A tyrosine on a helix, flanked by lysines and arginines, marked the site addressed here on a nuclear transport factor 2 family protein from Aquimarina. The binder was a 75-residue helical miniprotein. Every structure and binding effect described here was computed, not measured.

Target sequence: MKKLLLLSVCLISFYITSGQSDKDQITETLLHYIEGTANGAPERIKKAFHKDLNLYSISNDTLSIRSGKKYISYFKEGKKRERVGKIVSIDVVNDAAIAKVEIDVPTRKRLYTDYMMLLKVKGTWKIIHKSYTHINY

Starting binder: MSPRVQELAKKYEAIKAVVEANDPNVNKLAFKKKMEKLVEELLEAEANVKANGGDPKALALLDLMYDFVSEQLIG

The predicted pose of the binder on its target:
Amino acid sequence: MKKLLLLSVCLISFYITSGQSDKDQITETLLHYIEGTANGAPERIKKAFHKDLNLYSISNDTLSIRSGKKYISYFKEGKKRERVGKIVSIDVVNDAAIAKVEIDVPTRKRLYTDYMMLLKVKGTWKIIHKSYTHINY
Amino acid sequence: MSPRVQELAKKYEAIKAVVEANDPNVNKLAFKKKMEKLVEELLEAEANVKANGGDPKALALLDLMYDFVSEQLIG
């Protein structure tokens, strides 16, 4: 009876440790970004971002680049914003992924589309690139 | 209110006017950089006010300006 109980506990622990898919882990990383930006949680954004991440957009037909560190520095802890995030798609192969995220900002009547690239860096999925645009409604 | 906070308020009013006018001819790259600089200055000024007595009127004004300008930048 003691040996059977010990075996059951080990199996449950092993199953839990090995059970989370890459897609679930990528979703968790994307939610750190989505919720971190909506709730003023710079440490959550930092968890989602690789330290060398840049953000890319077009301004006056010209490439605009902002570092992830600079982007994070604009967030005050606890400052909430009306941002509603949706993970539209995730495509993963081995240790690389792309994701499409939509961020609705009703106060500005603006819908952002974020095109994310992710890599699994030392066992953790990180966003290494955000290119984005918006439409007005 | 300190001269620094008053200076930032003037920059804020100019930026707010441009945003509200929604002029399609604005150089968006240059304007984005101006807003980025102002957010940095607002956060620095807030830290300085907190370190020097925490004047609640100054903090309230700085927070109002931060809310508006940062919202333009966070995409």

That tyrosine, the target's Tyr74, lay against Glu36, Val39, Glu40 and Leu43 of the binder's second helix. The third helix faced the target's Lys76, Lys79, Arg81 and Arg108, and the binder's tail reached target Tyr71 and Lys130. Each variant was built on the incumbent, the best design so far, and its substitutions were kept only if it ranked higher.

## Arginine at 36

When arginine was introduced in place of Glu36 in the binder's second helix, predicted binding held steady. The salt bridge to target Arg66 gave way to a pairing of like charges, although the arginine packed against both Arg66 and Tyr74 of the target. The bridge appeared dispensable.

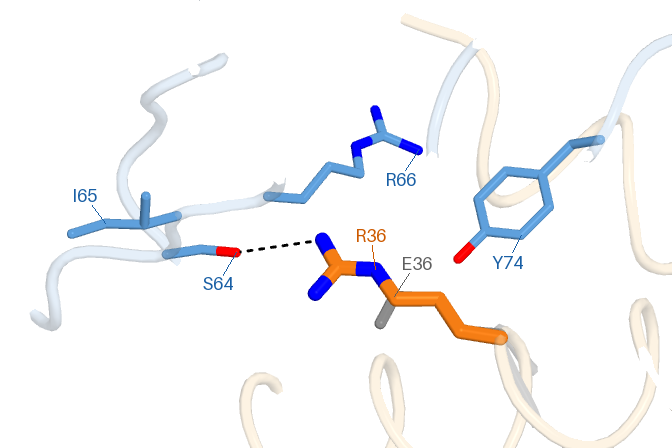
Arginine (orange) in place of binder Glu36 (gray), with target Ser64, Ile65, Arg66 and Tyr74 in blue. These views use one predicted model apiece and draw its polar contacts as dashes; a bond that most other predictions lack is treated as absent in the text.

## Alanines at 39 and 73

With alanine in place of both Val39 in the second helix and Leu73 in the third, the predicted binding outlook was negative. Ala39 still touched target Tyr74, and Ala73 kept the backbone hydrogen bond to target Arg66, but binder Tyr66 lost contacts. Smaller side chains probably buried less surface, though neither substitution was tested alone.

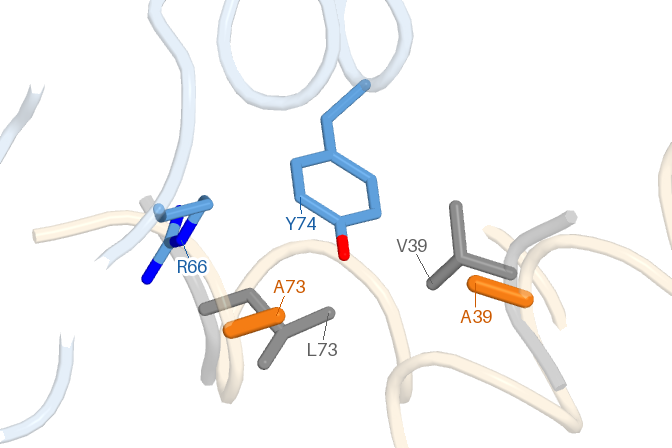
Alanines in place of binder Val39 and Leu73, with target Arg66 and Tyr74.

## Glutamate at 28, leucine at 63

For predicted binding, glutamate in place of Lys28 together with leucine in place of Asp63 was harmful. Second-helix position 28 still hydrogen-bonded to target Asn60. On the third helix, leucine leaned on target Lys76 but could not reproduce the aspartate's salt bridges to Lys76 and Lys79, a plausible but unisolated cause.

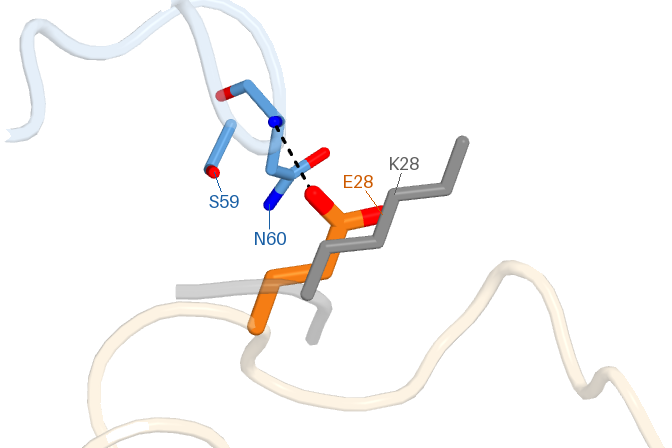
Glutamate in place of binder Lys28, with target Ser59 and Asn60.

## Aspartate at 36, arginine at 46

Against the incumbent, the variant with aspartate in place of Glu36 and arginine in place of Glu46 lost on predicted affinity. Asp36 preserved the bridge to target Arg66. Farther along the second helix, Arg46 gave up the bridge to target Lys76 and found no lasting partner, making it the likelier culprit.

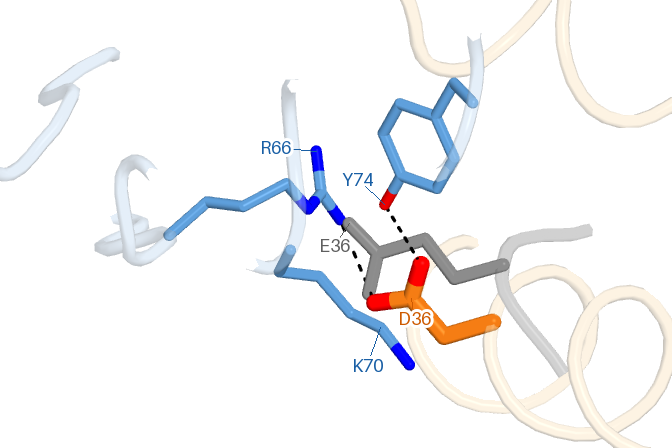
Aspartate in place of binder Glu36, with target Arg66, Lys70 and Tyr74.

## Leucine at 71

When leucine stood in place of Glu71 in the third helix, modelled binding stayed about level. The salt bridge to target Arg81 disappeared, while packing and a backbone hydrogen bond with target Arg108 survived. Charge here seemed unnecessary in this background.

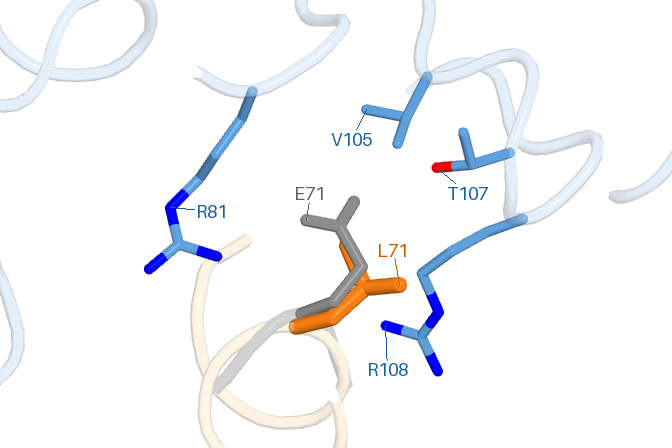
Leucine in place of binder Glu71, with target Arg81, Thr107 and Arg108.

## Methionine at 43, isoleucine at 67

The computed outlook for methionine in place of Leu43 with isoleucine in place of Asp67 was neutral. On the second helix, methionine rested against target Tyr74 and Lys76 as leucine had. On the third, isoleucine kept touching target Lys79 without the salt bridge. New contacts elsewhere with target Tyr74 may have compensated.

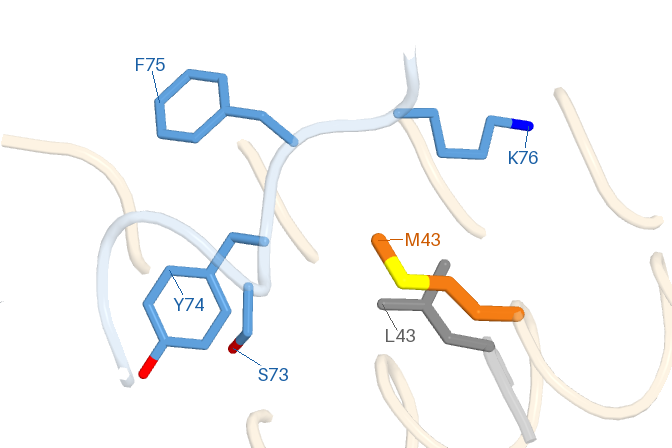
Methionine in place of binder Leu43, with target Tyr74 and Lys76.

## Histidine at 46

Histidine in place of Glu46 was detrimental to predicted binding. The glutamate had paired with target Lys76, whereas histidine made no persistent contact, and binder Asp63 also lost its bridge to target Lys79. This single substitution strengthened the case for an acid at 46.

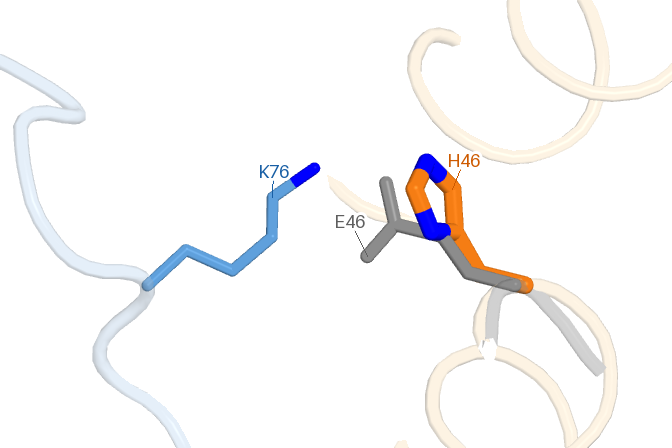
Histidine in place of binder Glu46, with target Lys76.

## Tyrosine at 73

The variant with tyrosine in place of Leu73 tied with the incumbent on predicted affinity. Its ring added packing against target Arg66 and Tyr74, but the binder's tail lost contacts with target Tyr71, Arg83 and Lys130. The gains and losses may have cancelled.

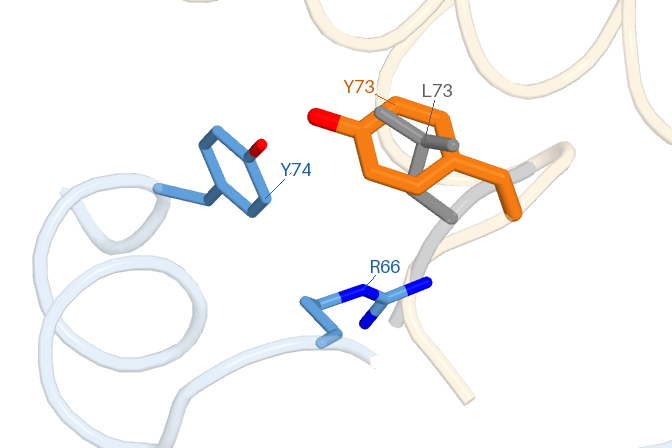
Tyrosine in place of binder Leu73, with target Arg66 and Tyr74.

## Proline at 75

When proline was put in place of Gly75, the binder's last residue, predicted binding improved. Glycine had offered only backbone hydrogen bonds, to target Tyr33, Tyr71 and Lys130. Proline kept those to Tyr71 and Lys130, exchanged Tyr33 for Arg83, and nestled against target Tyr71, Tyr112 and Tyr132. Its ring probably filled this aromatic pocket while restraining a flexible terminus. Pro75 was carried forward.

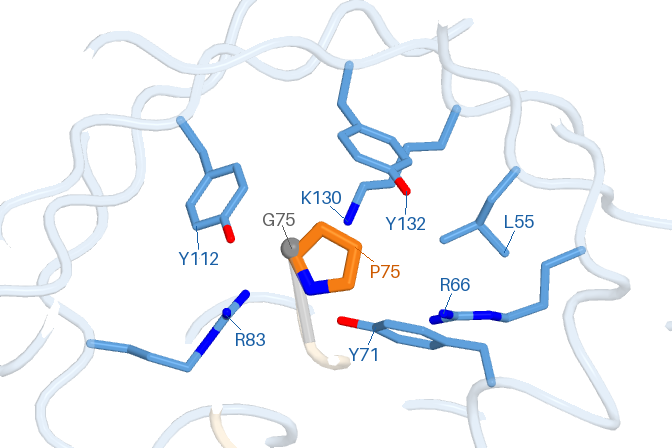
Proline in place of binder Gly75, with target Tyr71, Arg83, Tyr112, Lys130 and Tyr132.

## Aspartate at 71, glutamate at 74

With aspartate in place of Glu71 and glutamate in place of Ile74, the predicted outlook was unfavorable. Asp71 lost the links to target Arg81 and Thr107. In the tail, Ile74 had lain against target Tyr71, Phe75 and Arg81, whereas glutamate touched only Tyr112. Since position 71 had earlier tolerated losing its bridge, the missing hydrophobic packing seemed the better explanation.

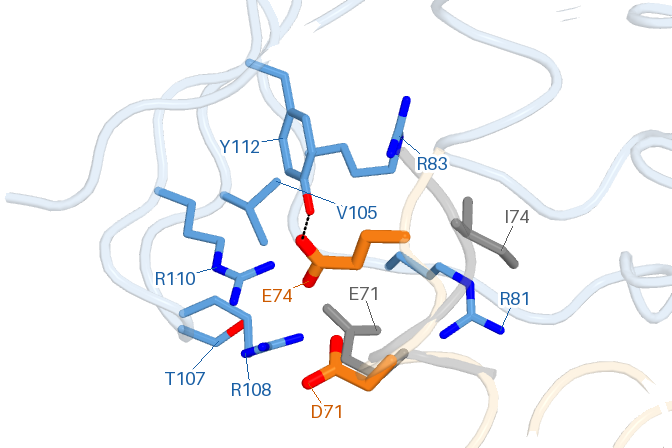
Aspartate and glutamate in place of binder Glu71 and Ile74, with target Arg81, Arg108 and Tyr112.

## Glutamine at 36, lysine at 72

For modelled binding, glutamine in place of Glu36 with lysine in place of Gln72 was inconsequential. Gln36 stayed against target Tyr74 without bridging to Arg66, and third-helix Lys72 merely grazed target Arg108, to which the original glutamine had hydrogen-bonded. Neither lost interaction appeared essential.

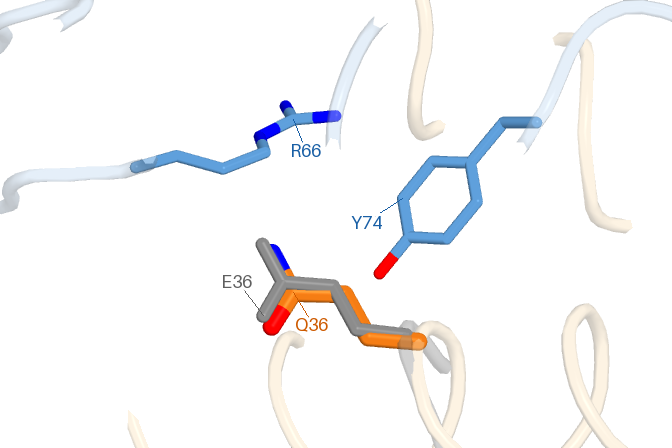
Glutamine in place of binder Glu36, with target Arg66 and Tyr74.

## Tyrosine at 27

Against the incumbent, tyrosine in place of Asn27 drew level on computed affinity. This loop position went from brushing target Asn60 to making a backbone hydrogen bond with target Ser59. The ring itself apparently added little.

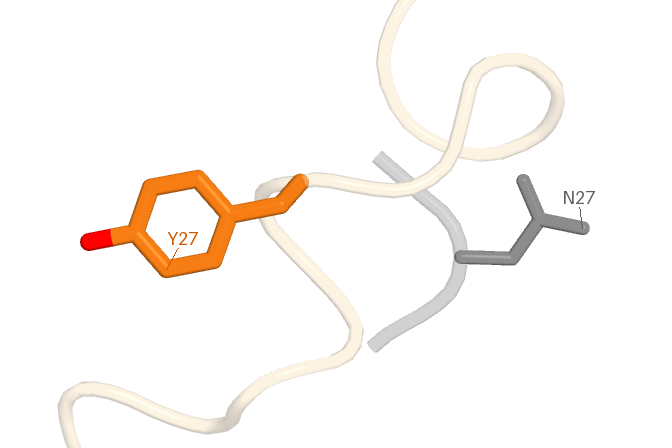
Tyrosine in place of binder Asn27, with the old binder overlaid on the new pose and no target residue near enough to draw.

## Phenylalanine at 43

When phenylalanine was introduced in place of Leu43, predicted binding hardly moved. The leucine's packing against target Tyr74 and Lys76 vanished, and the ring found no stable substitute. Binder Leu73 and Ile74 gained contact with target Tyr74, perhaps making up the difference.

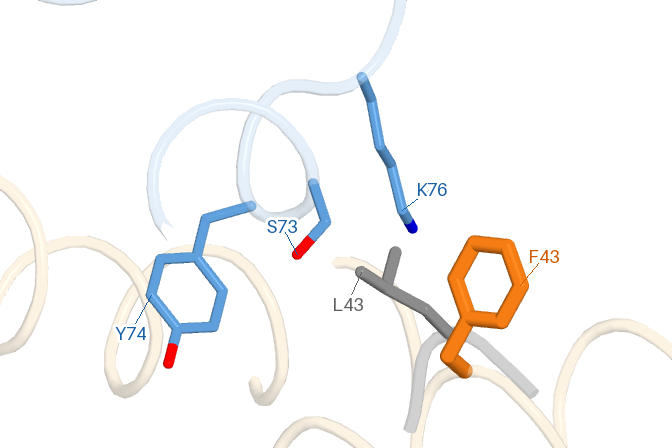
Phenylalanine in place of binder Leu43, with target Ser73, Tyr74 and Lys76.

## Histidine at 66, threonine at 70

The predicted outlook for histidine in place of Tyr66 with threonine in place of Ser70, both in the third helix, was positive. Histidine retained only packing against target Lys76, shedding the tyrosine's hydrogen bonds to the target's backbone and Arg81. Threonine kept the serine's hydrogen bond to Arg81 and added packing against target Tyr74, as did binder Leu73 and Ile74. Better coverage of that ring may have outweighed the losses, though the credit could not be divided. Both substitutions entered the incumbent.

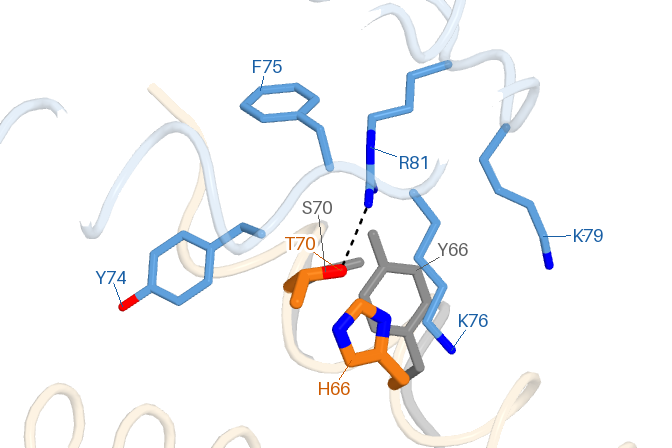
Histidine and threonine in place of binder Tyr66 and Ser70, with target Tyr74, Lys76 and Arg81.

## Glutamate at 32, tyrosine at 75

For predicted binding, glutamate in place of Lys32 with tyrosine in place of Pro75 was severely harmful. Second-helix Glu32 traded a hydrogen bond to target Ser64 for a salt bridge to Arg66. Binder Tyr75 kept the aromatic packing and reached target Leu55 and Arg66, but its backbone bond to Arg83 went, as did binder Leu73's to Arg66. These contacts did not explain so large a drop, although the bulkier residue may have strained the tail.

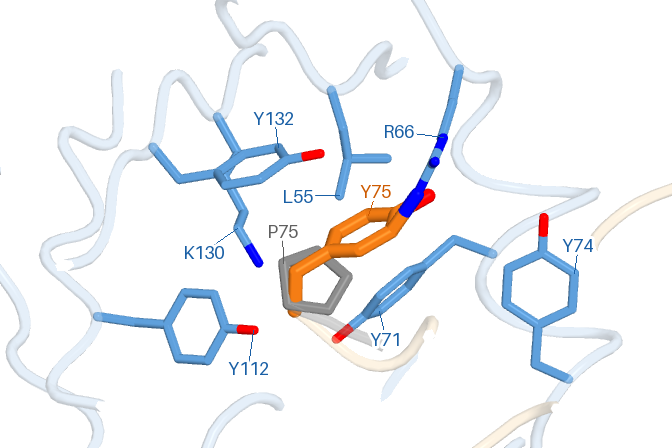
Tyrosine in place of binder Pro75, with target Leu55, Arg66, Tyr71, Tyr112 and Tyr132.

## Arginine at 36, aspartate at 75

The variant with arginine in place of Glu36 and aspartate in place of Pro75 lost to the incumbent on modelled affinity. Arg36 again faced the like charge of target Arg66. Asp75 bridged to that arginine but lost packing against target Tyr71 and the backbone bond to Arg83. Arg36 had been neutral earlier, so suspicion fell on the aspartate, whose charge would be costly to desolvate among aromatic rings.

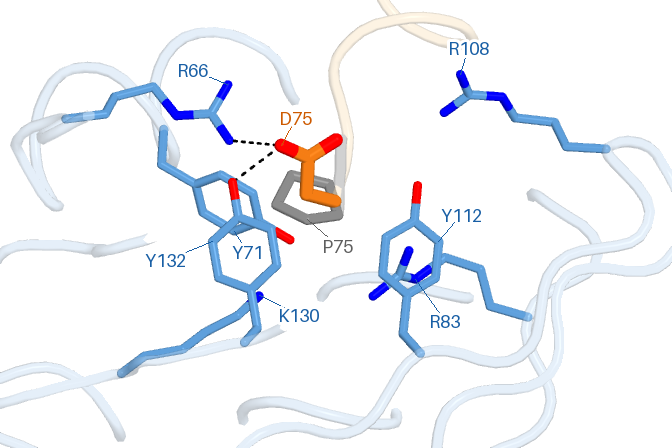
Aspartate in place of binder Pro75, with target Arg66, Tyr71, Tyr112 and Tyr132.

## Asparagine at 67, isoleucine at 71

When asparagine stood in place of Asp67 and isoleucine in place of Glu71, predicted binding declined. Both still touched the target, but the salt bridges to its Lys79 and Arg81 were gone, along with a hydrogen bond to Thr107. Each acid had been expendable in an earlier background, so removing both beside this basic patch may have been too much.

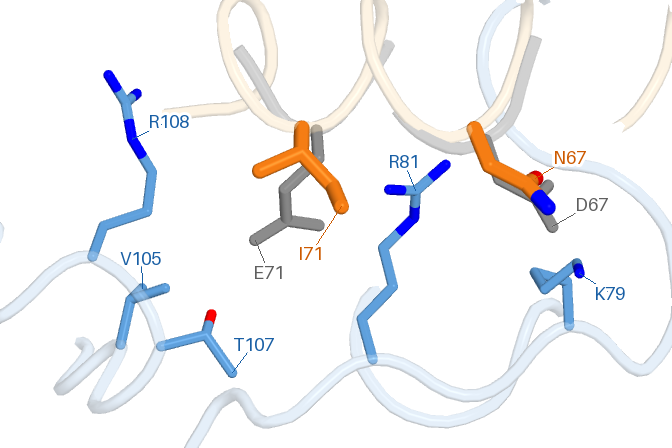
Asparagine and isoleucine in place of binder Asp67 and Glu71, with target Lys79, Arg81 and Arg108.

## Isoleucine at 75

With isoleucine in place of Pro75, the computed outlook was negative. Isoleucine had the same target partners as proline, although binder Gln72 lost a backbone bond to target Arg108. The contacts left the result largely unexplained, suggesting that proline's compact, constrained shape mattered.

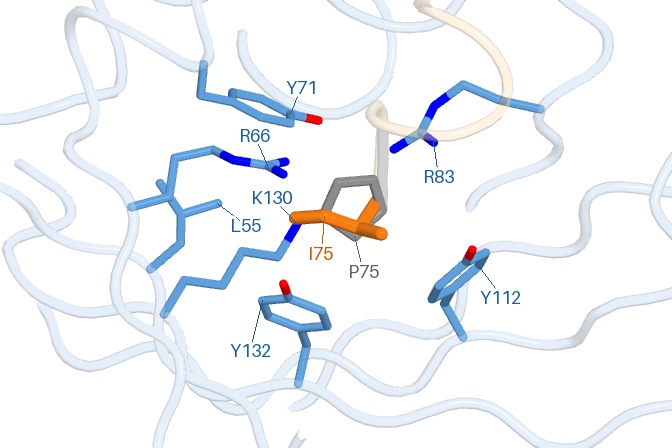
Isoleucine in place of binder Pro75, with target Tyr71, Tyr112 and Tyr132.

## Phenylalanine at 66

For predicted binding, phenylalanine in place of His66 was beneficial. Histidine had touched only target Lys76, while phenylalanine also lay against target Tyr74, and binder Lys32 regained hydrogen bonds to target Ser57 and Tyr132. A nonpolar ring probably suited the surface formed by the tyrosine and the lysine's aliphatic stem. Phe66 was kept.

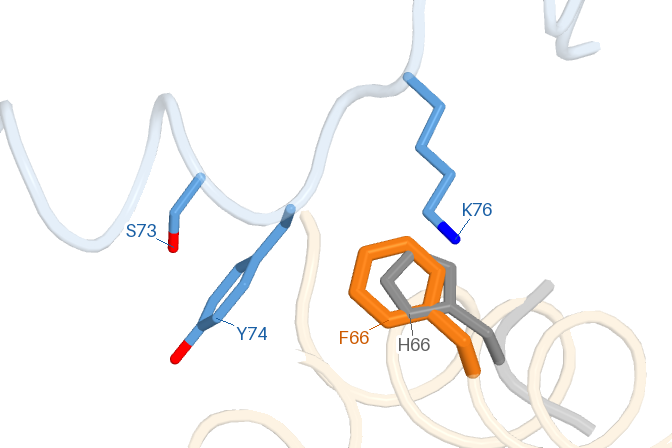
Phenylalanine in place of binder His66, with target Ser73, Tyr74 and Lys76.

## What the target asked of a binder

The best design carried Phe66, Thr70 and Pro75. It ranked far above the start in predicted binding, and its interface was modelled with confidence.

Final binder: MSPRVQELAKKYEAIKAVVEANDPNVNKLAFKKKMEKLVEELLEAEANVKANGGDPKALALLDLMFDFVTEQLIP

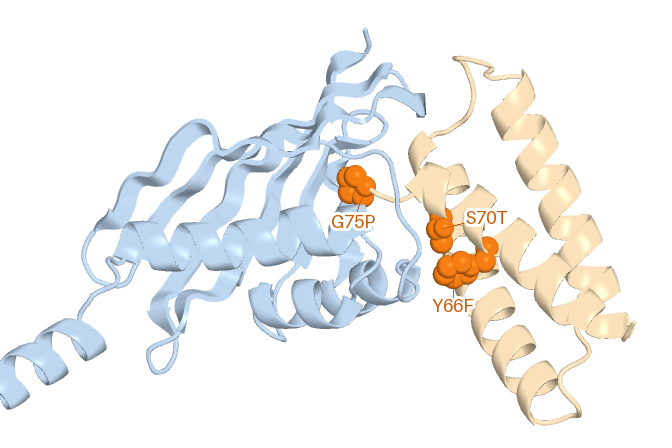
The final complex, with the target pale blue, the binder pale orange and side chains that differ from the start as orange spheres.

The predictions favored compact nonpolar packing against the target's aromatic residues. Proline at binder position 75 suited the pocket of target Tyr71, Tyr112 and Tyr132, with hydrophobic binder Ile74 beside it. Phenylalanine at 66 and threonine at 70 covered target Tyr74 along with binder Val39 and Leu73, the threonine also hydrogen-bonding to target Arg81.

Around that core, the models favored acids facing the target's basic residues: most clearly binder Glu46 and probably Asp63 toward Lys76, and at least one of Asp67 and Glu71 toward Lys79 and Arg81. Binder positions 27, 36, 43 and 72 tolerated change. The predictions argued against replacing Pro75 or Glu46 and, on the weaker evidence of paired substitutions, against charging position 74, reversing the charge of Lys32, or trimming both 39 and 73 to alanine.